The target is cyclic pyranopterin monophosphate synthase.

Target sequence: MTQFTHLDSGGAARMVDVSDKEPTTRTAIASGVLRTTDEVVALLARDGLPKGDALATARIAGIMAAKRTWELVPLCHPISLSGVKVGLELGEREVRITATVRTTDRTGVEMEALTAVSVAGLTLHDMVKAIDPAASLDAVRVERKEGGKTGLWVRP

Starting minibinder sequence: EEIELRNLDREIIRMILRIIRGRPRLRAAFDAVRDDDPRSELLDTPEGIWAAYQRALRAARRQ

All structures and binding effects described here were computed, and none was measured.

## Design 1

The binder received valine in place of Ile19, arginine in place of Gly22 and tyrosine in place of Trp50. On the target, Ile19 had touched Ala56 and Trp50 had covered Ile60, Ala61 and Met64; Gly22 had no lasting contact.

The combination was predicted to improve binding and became the template, the basis for further mutations. Tyr50 kept the tryptophan's partners, Arg22 stayed free, and both Val19 and the binder's Tyr53 reached target Ile60. Smaller side chains may have let the helices settle closer.

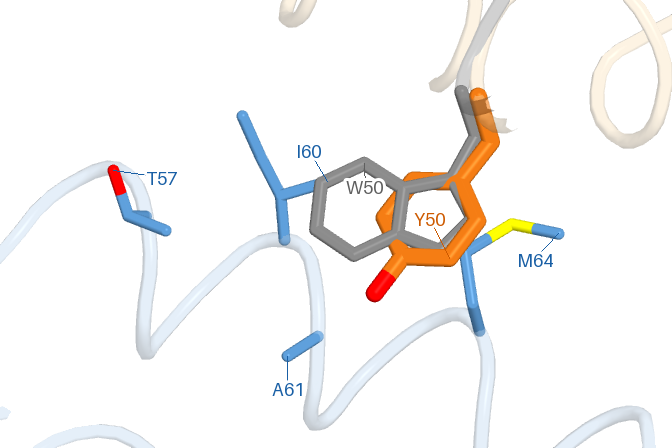
Tyrosine (new, orange) in place of Trp50 (old, gray), with target Ile60, Ala61 and Met64 (blue). Dashes in these pictures mark polar contacts in a single prediction; the description keeps to bonds found in a majority of the models.

## Design 2

Next came glutamine in place of Asp9, asparagine in place of Arg23, methionine in place of Tyr50 and threonine in place of Leu57. On the target, Asp9 had formed a salt bridge with Lys67, Arg23 had touched Gly52, Tyr50 had covered Ile60, Ala61 and Met64, and Leu57 had grazed Thr57.

The calculation strongly disfavored the set and found no reliable bound arrangement. Losing a charge pair and an aromatic ring together probably cost too much.

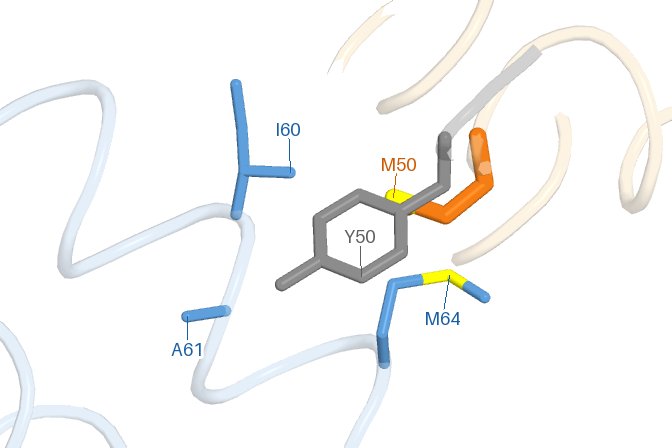
Methionine in place of Tyr50, overlaid on the template's pose near target Ile60, Ala61 and Met64.

## Design 3

This design put asparagine in place of Glu4, which had rested on target Ser82, and valine in place of Tyr53, which had hydrogen-bonded to target Thr57 and touched Ile60.

The pair was computed to be highly unfavorable, and the binder's placement became uncertain. Valine may be too short to fill the ring's space.

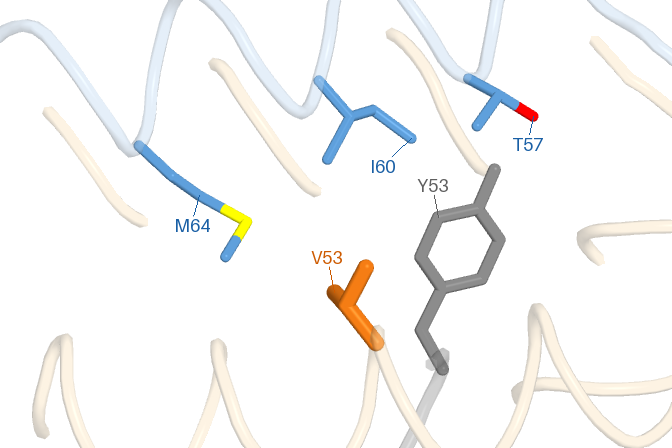
Valine in place of Tyr53, near target Thr57, Ile60 and Met64.

## Design 4

Threonine went in place of Val19, a neighbor of target Ala56 and Ile60, and valine in place of Glu47, a salt-bridge partner of target Lys67.

These mutations were predicted to impair binding. Thr19 only brushed the same neighbors, and Val47 hardly reached target Met64. Threonine is about valine's size but polar, which likely suited this hydrophobic spot less well; the lost bridge may also have mattered.

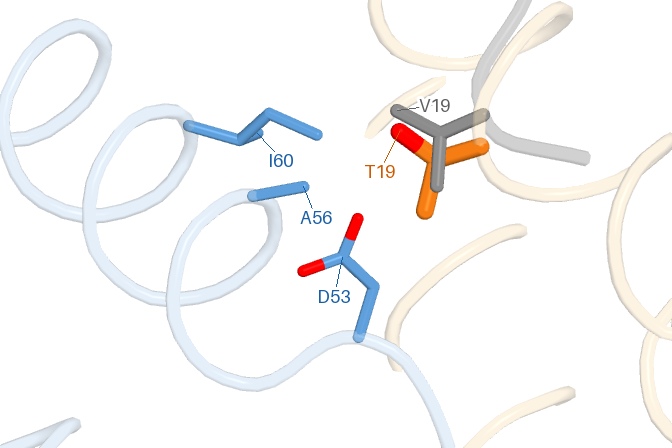
Threonine in place of Val19, beside target Asp53, Ala56 and Ile60.

## Design 5

The mutations were histidine in place of Arg23, which had touched target Gly52, and phenylalanine in place of Tyr53, which had contacted target Ile60 and hydrogen-bonded to Thr57.

Favored by the calculation, this became the template. His23 lay against target Gly52 and Asp53, hydrogen-bonding to the latter's backbone, while the binder's Arg61 engaged target Lys51. Phe53 rested against both of the tyrosine's partners, suggesting that the ring mattered more than its hydroxyl.

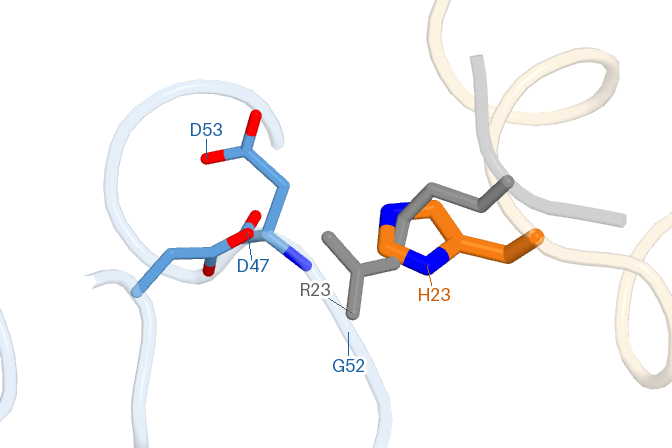
Histidine in place of Arg23, near target Asp47, Gly52 and Asp53.

## Design 6

This design carried tyrosine in place of Met15, leucine in place of Val19, tyrosine in place of Phe53 and glutamine in place of Arg61. On the target, Met15 had contacted Arg59, Ile60 and Ile63; Val19 had skimmed Ala56, Thr57 and Ile60; Phe53 had covered Thr57 and Ile60; and Arg61 had engaged Lys51 and Asp126.

Binding was predicted to be severely impaired. Tyr15 and Tyr53 hydrogen-bonded to target Arg59 and Thr57 but gave up Ile63 and Ile60, respectively. Leu19 touched target Ala56, and Gln61 disengaged. The new bonds apparently could not repay the lost packing and charge pairing.

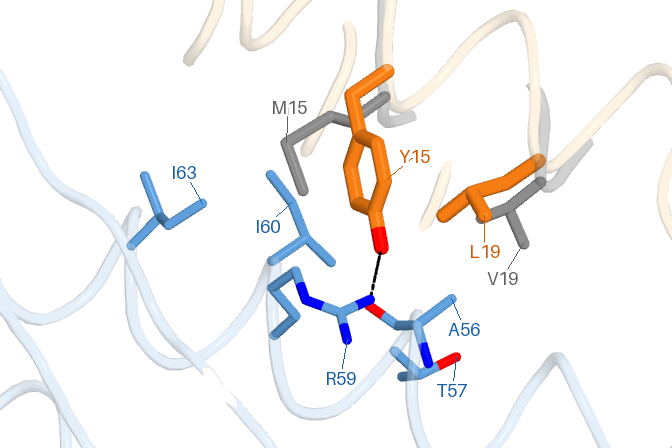
Tyrosine in place of Met15 and leucine in place of Val19, near target Ala56, Arg59, Ile60 and Ile63.

## Design 7

Methionine went in place of Leu17, which had no regular target partner, and leucine in place of Pro46, which had lightly touched target Met64 and Lys67.

The result was computed to be unfavorable. Leu46 pressed against both residues, but the binder's Glu4 and Leu5 lost contact with target residues 80 to 82. The added bulk may have tilted the binder.

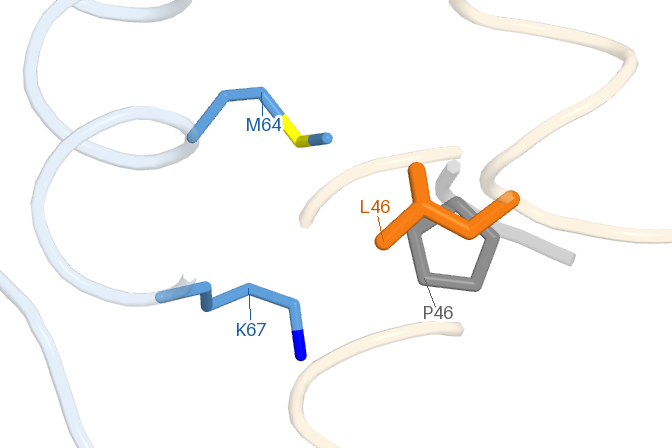
Leucine in place of Pro46, beside target Met64 and Lys67.

## Design 8

Here the binder took arginine in place of His23, methionine in place of Tyr50 and serine in place of Arg61. On the target, His23 had held Gly52 and Asp53, Tyr50 had covered Ile60, Ala61 and Met64, and Arg61 had engaged Lys51 and Asp126.

The calculation heavily disfavored the design, yielding no dependable complex. Disturbing three attachment points at once is a plausible cause.

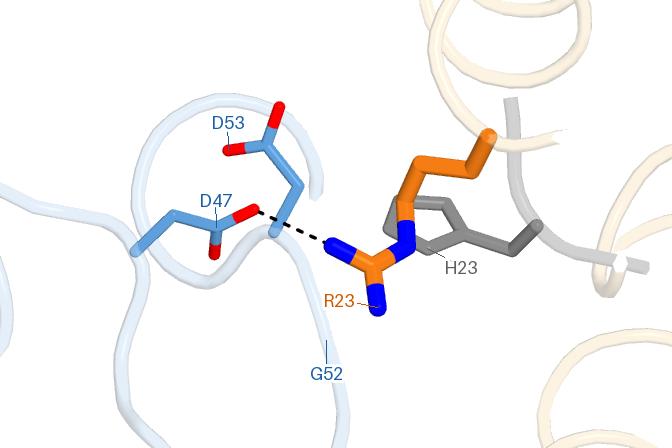
Arginine in place of His23, near target Asp47, Gly52 and Asp53.

## Design 9

This design combined glycine in place of Glu1, valine in place of Ile20, methionine in place of Asp37 and proline in place of Thr45. Only Glu1 had consistently touched the target, at Thr104.

The set was computed to be favorable and was carried forward. None of the new residues held a contact, but the binder's Pro46 settled onto target Met64 and Lys67, and Glu47 switched its salt bridge from target Lys67 to Arg68. Pro45 may have stiffened the adjoining loop, though the contacts offer no clear explanation.

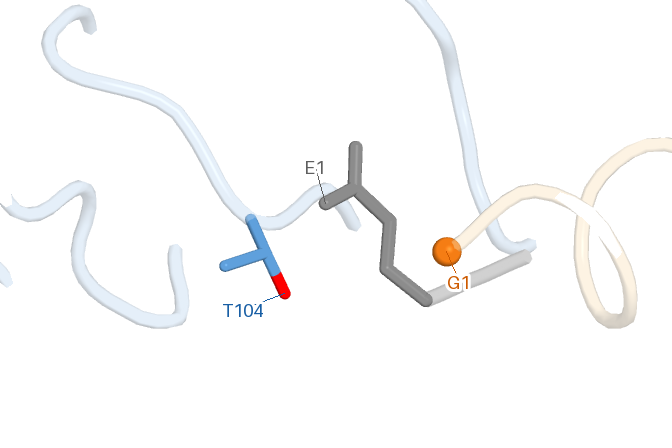
Glycine in place of Glu1, near target Thr104.

## Design 10

Arginine went in place of His23, then touching target Gly52, and aspartate in place of Glu47, paired with target Arg68.

Predicted binding was essentially unchanged, so the template stayed. Arg23 skimmed target Pro50, Lys51 and Asp53, and the binder's Asp47 kept the salt bridge, suggesting that a shorter acid could serve.

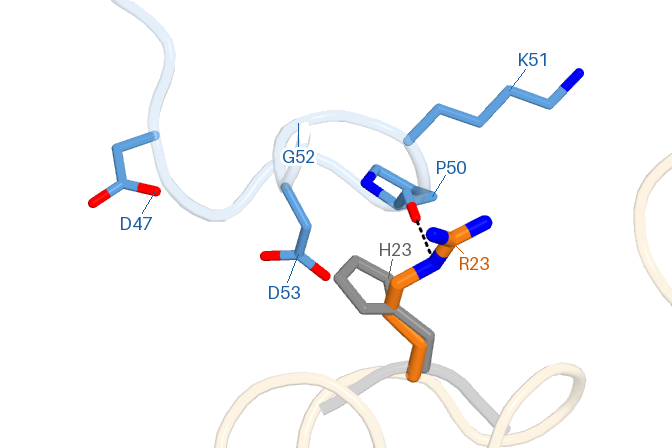
Arginine in place of His23, near target Pro50, Lys51, Gly52 and Asp53.

## Design 11

The binder received phenylalanine in place of Leu5, serine in place of Arg22 and arginine in place of Tyr50. On the target, Leu5 had touched Ser80 and Leu81, Arg22 had bridged to Asp47 and Asp53, and Tyr50 had lain against Ile60, Met64 and Arg68.

The mutations were predicted to impair binding greatly, and no trustworthy placement emerged. Arg50 would bring positive charge to a hydrophobic patch beside target Arg68, a likely mismatch compounded by the lost bridges.

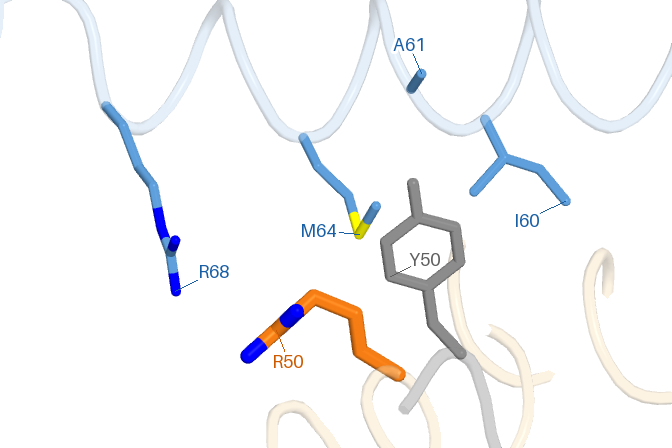
Arginine in place of Tyr50, near target Ile60, Met64 and Arg68.

## Design 12

Next were proline in place of Leu5, aspartate in place of Leu8 and glutamine in place of His23. Both leucines had touched target Leu81, Leu5 also reaching Ser80, and His23 had met target Gly52.

The calculation disfavored this design. Pro5 contacted target Lys85, Asp8 found no partner, and Gln23 made only glancing contacts. An acid probably could not replace leucine's hydrophobic packing, and proline may have distorted the first helix.

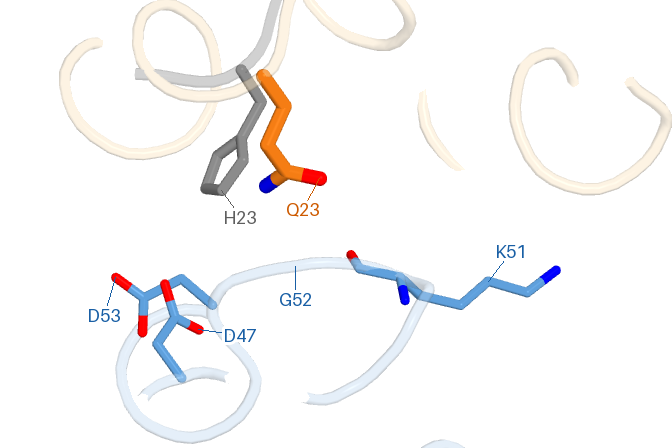
Glutamine in place of His23, near target Lys51, Gly52 and Asp53.

## Design 13

This design had alanine in place of Glu4, tyrosine in place of Leu8 and lysine in place of Arg22. Their respective target partners had been Ser82, Leu81, and the acidic pair Asp47 and Asp53.

The outcome was computed to be very unfavorable. Tyr8 reached widely, to target Ile63, Lys67, Leu81, Gly83 and Val84, but binder positions 4, 5 and 12 lost contacts, and Lys22 bridged only to target Asp53. The large ring may have wedged the helix away.

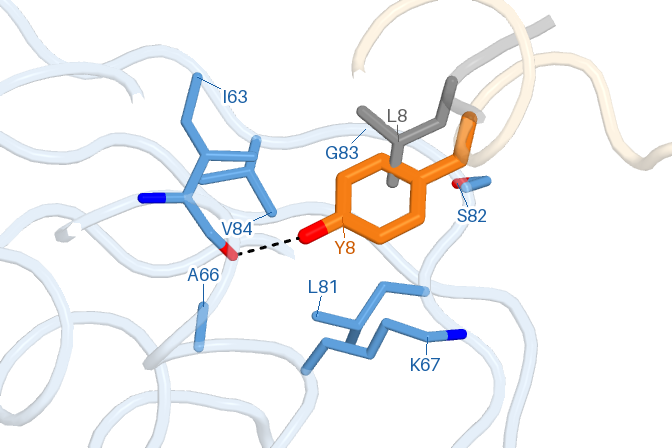
Tyrosine in place of Leu8, among target Ile63, Lys67, Leu81 and Val84.

## Design 14

Glycine went in place of Arg39, which had no lasting target contact, and tryptophan in place of Tyr50, which had touched target Ile60, Met64 and Arg68.

The pair was predicted to impair binding. Trp50 covered target Ile60, Ala61 and Met64, while the binder's Pro46 left target Met64 and Glu47 lost its bridge. Together with design 1, this suggests that tyrosine fits better, although glycine could also have loosened the third helix.

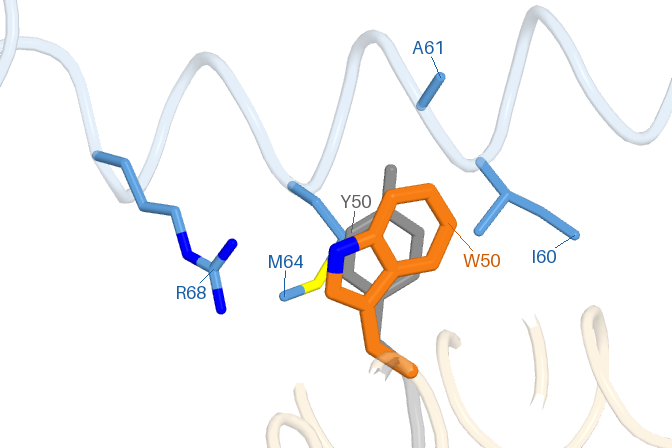
Tryptophan in place of Tyr50, near target Ile60, Ala61, Met64 and Arg68.

## Design 15

The mutations were glutamine in place of Glu4, which had rested on target Ser82, and proline in place of Glu47, the partner of target Arg68.

They were strongly disfavored by the calculation. Gln4 disengaged, and Pro47 only grazed target Met64 and Lys67. Besides removing a salt bridge, a third consecutive proline may have strained the start of the fourth helix.

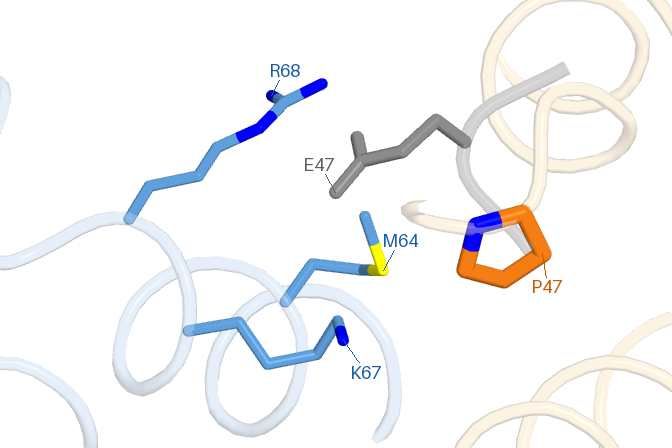
Proline in place of Glu47, near target Met64, Lys67 and Arg68.

## Design 16

Glutamine went in place of Glu47 and tyrosine in place of Arg61. The old residues had formed salt bridges with target Arg68 and Asp126, respectively.

The change was computed to be roughly neutral and was not kept. Both bridges vanished, but Tyr61 lay against target Lys51 and Gly52, and the binder's Glu4 hydrogen-bonded to target Ser82. Perhaps these contacts compensated, or the bridges had contributed little.

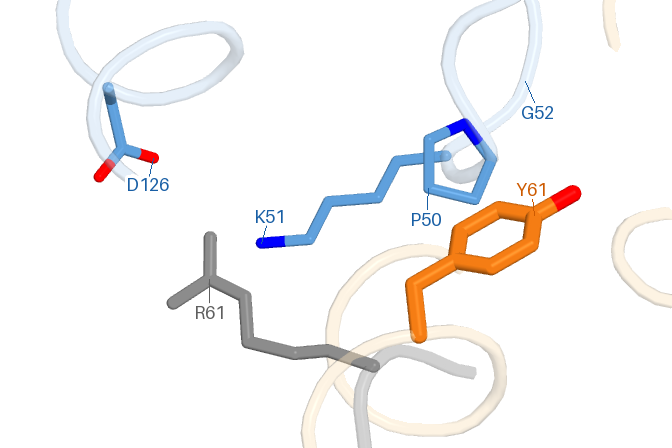
Tyrosine in place of Arg61, near target Lys51, Gly52 and Asp126.

## Design 17

This design put alanine in place of Leu5, which had contacted target Ser80 and Leu81, and glutamine in place of Arg14, which had no regular partner.

Predicted binding improved, and both mutations entered the template. Ala5 only brushed target residues 80 to 82 and Gln14 stayed free, so the contacts do not explain the gain.

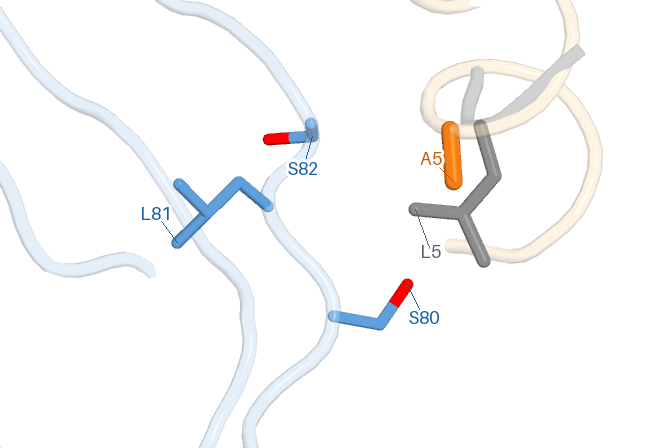
Alanine in place of Leu5, beside target Ser80, Leu81 and Ser82.

## Design 18

Asparagine went in place of Phe53, which had covered target Thr57 and Ile60, and serine in place of Arg61, which had engaged target Lys51 and Asp126.

The calculation sharply disfavored the pair and could not place the binder reliably. Since design 16 had tolerated replacing Arg61, losing the Phe53 ring is the likelier cause, though serine may also have contributed.

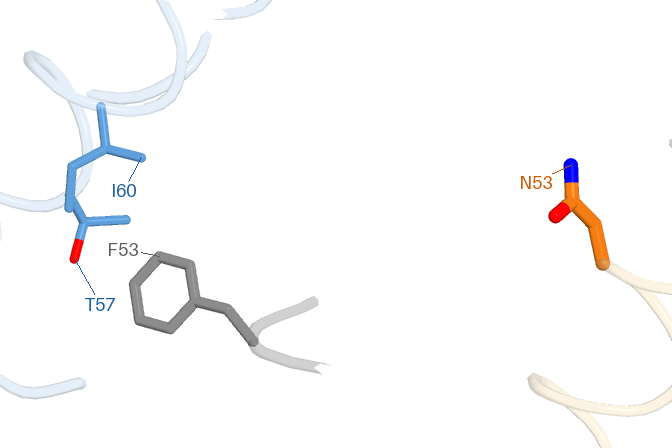
Asparagine in place of Phe53, overlaid on the template's pose near target Thr57 and Ile60.

## Design 19

The binder took leucine in place of Ala5, which had skimmed target residues 80 to 82, and arginine in place of His23, which had touched target Gly52 and hydrogen-bonded to the Asp53 backbone.

These reversions were computed to be unfavorable. Leu5 met target Ser80, while Arg23 touched target Gly52 and bridged to Asp47 but lacked the backbone bond. Arginine had been tolerated in design 10, so leucine may bear part of the cost.

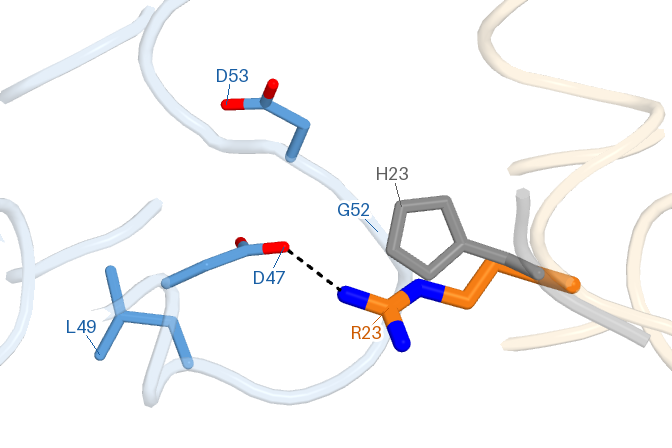
Arginine in place of His23, near target Asp47, Gly52 and Asp53.

## What the target wants

Design 17 was the best overall, with predicted binding far better than at the start. It accumulated the mutations of designs 1, 5, 9 and 17.

Final sequence: GEIEARNLDREIIQMILRVVRRHPRLRAAFDAVRDDMPRSELLDPPEGIYAAFQRALRAARRQ

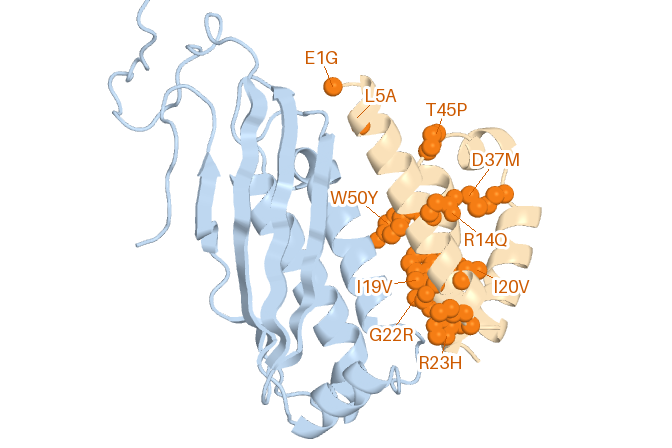
The final complex, with the target pale blue, the binder pale orange and side chains that differ from the start as orange spheres.

Mutations always came in groups, so preferences at single positions are inferences. The predictions favor a hydrophobic center, with the binder's Ile12, Met15, Ile16, Tyr50 and Phe53 covering the target helix around Ile60, Ile63 and Met64. Aromatic rings at 50 and 53 stand out: every design lacking either lost a reliable placement.

Around that center, they favor modestly sized nonpolar binder residues: Ala5, Leu8, Val19 and Pro46. At the rim, the favored design pairs Asp9, Arg22, Glu47 and Arg61 with target Lys67, Asp53, Arg68 and Asp126, respectively, though the last two bridges appear replaceable. His23 bonds to the target's backbone, and Glu4 rests on target Ser82.

The predictions argue against removing either central ring, replacing Glu4, adding bulk at binder positions 8, 15 or 46, placing polar side chains at 8 or 19, and introducing proline at 5 or 47.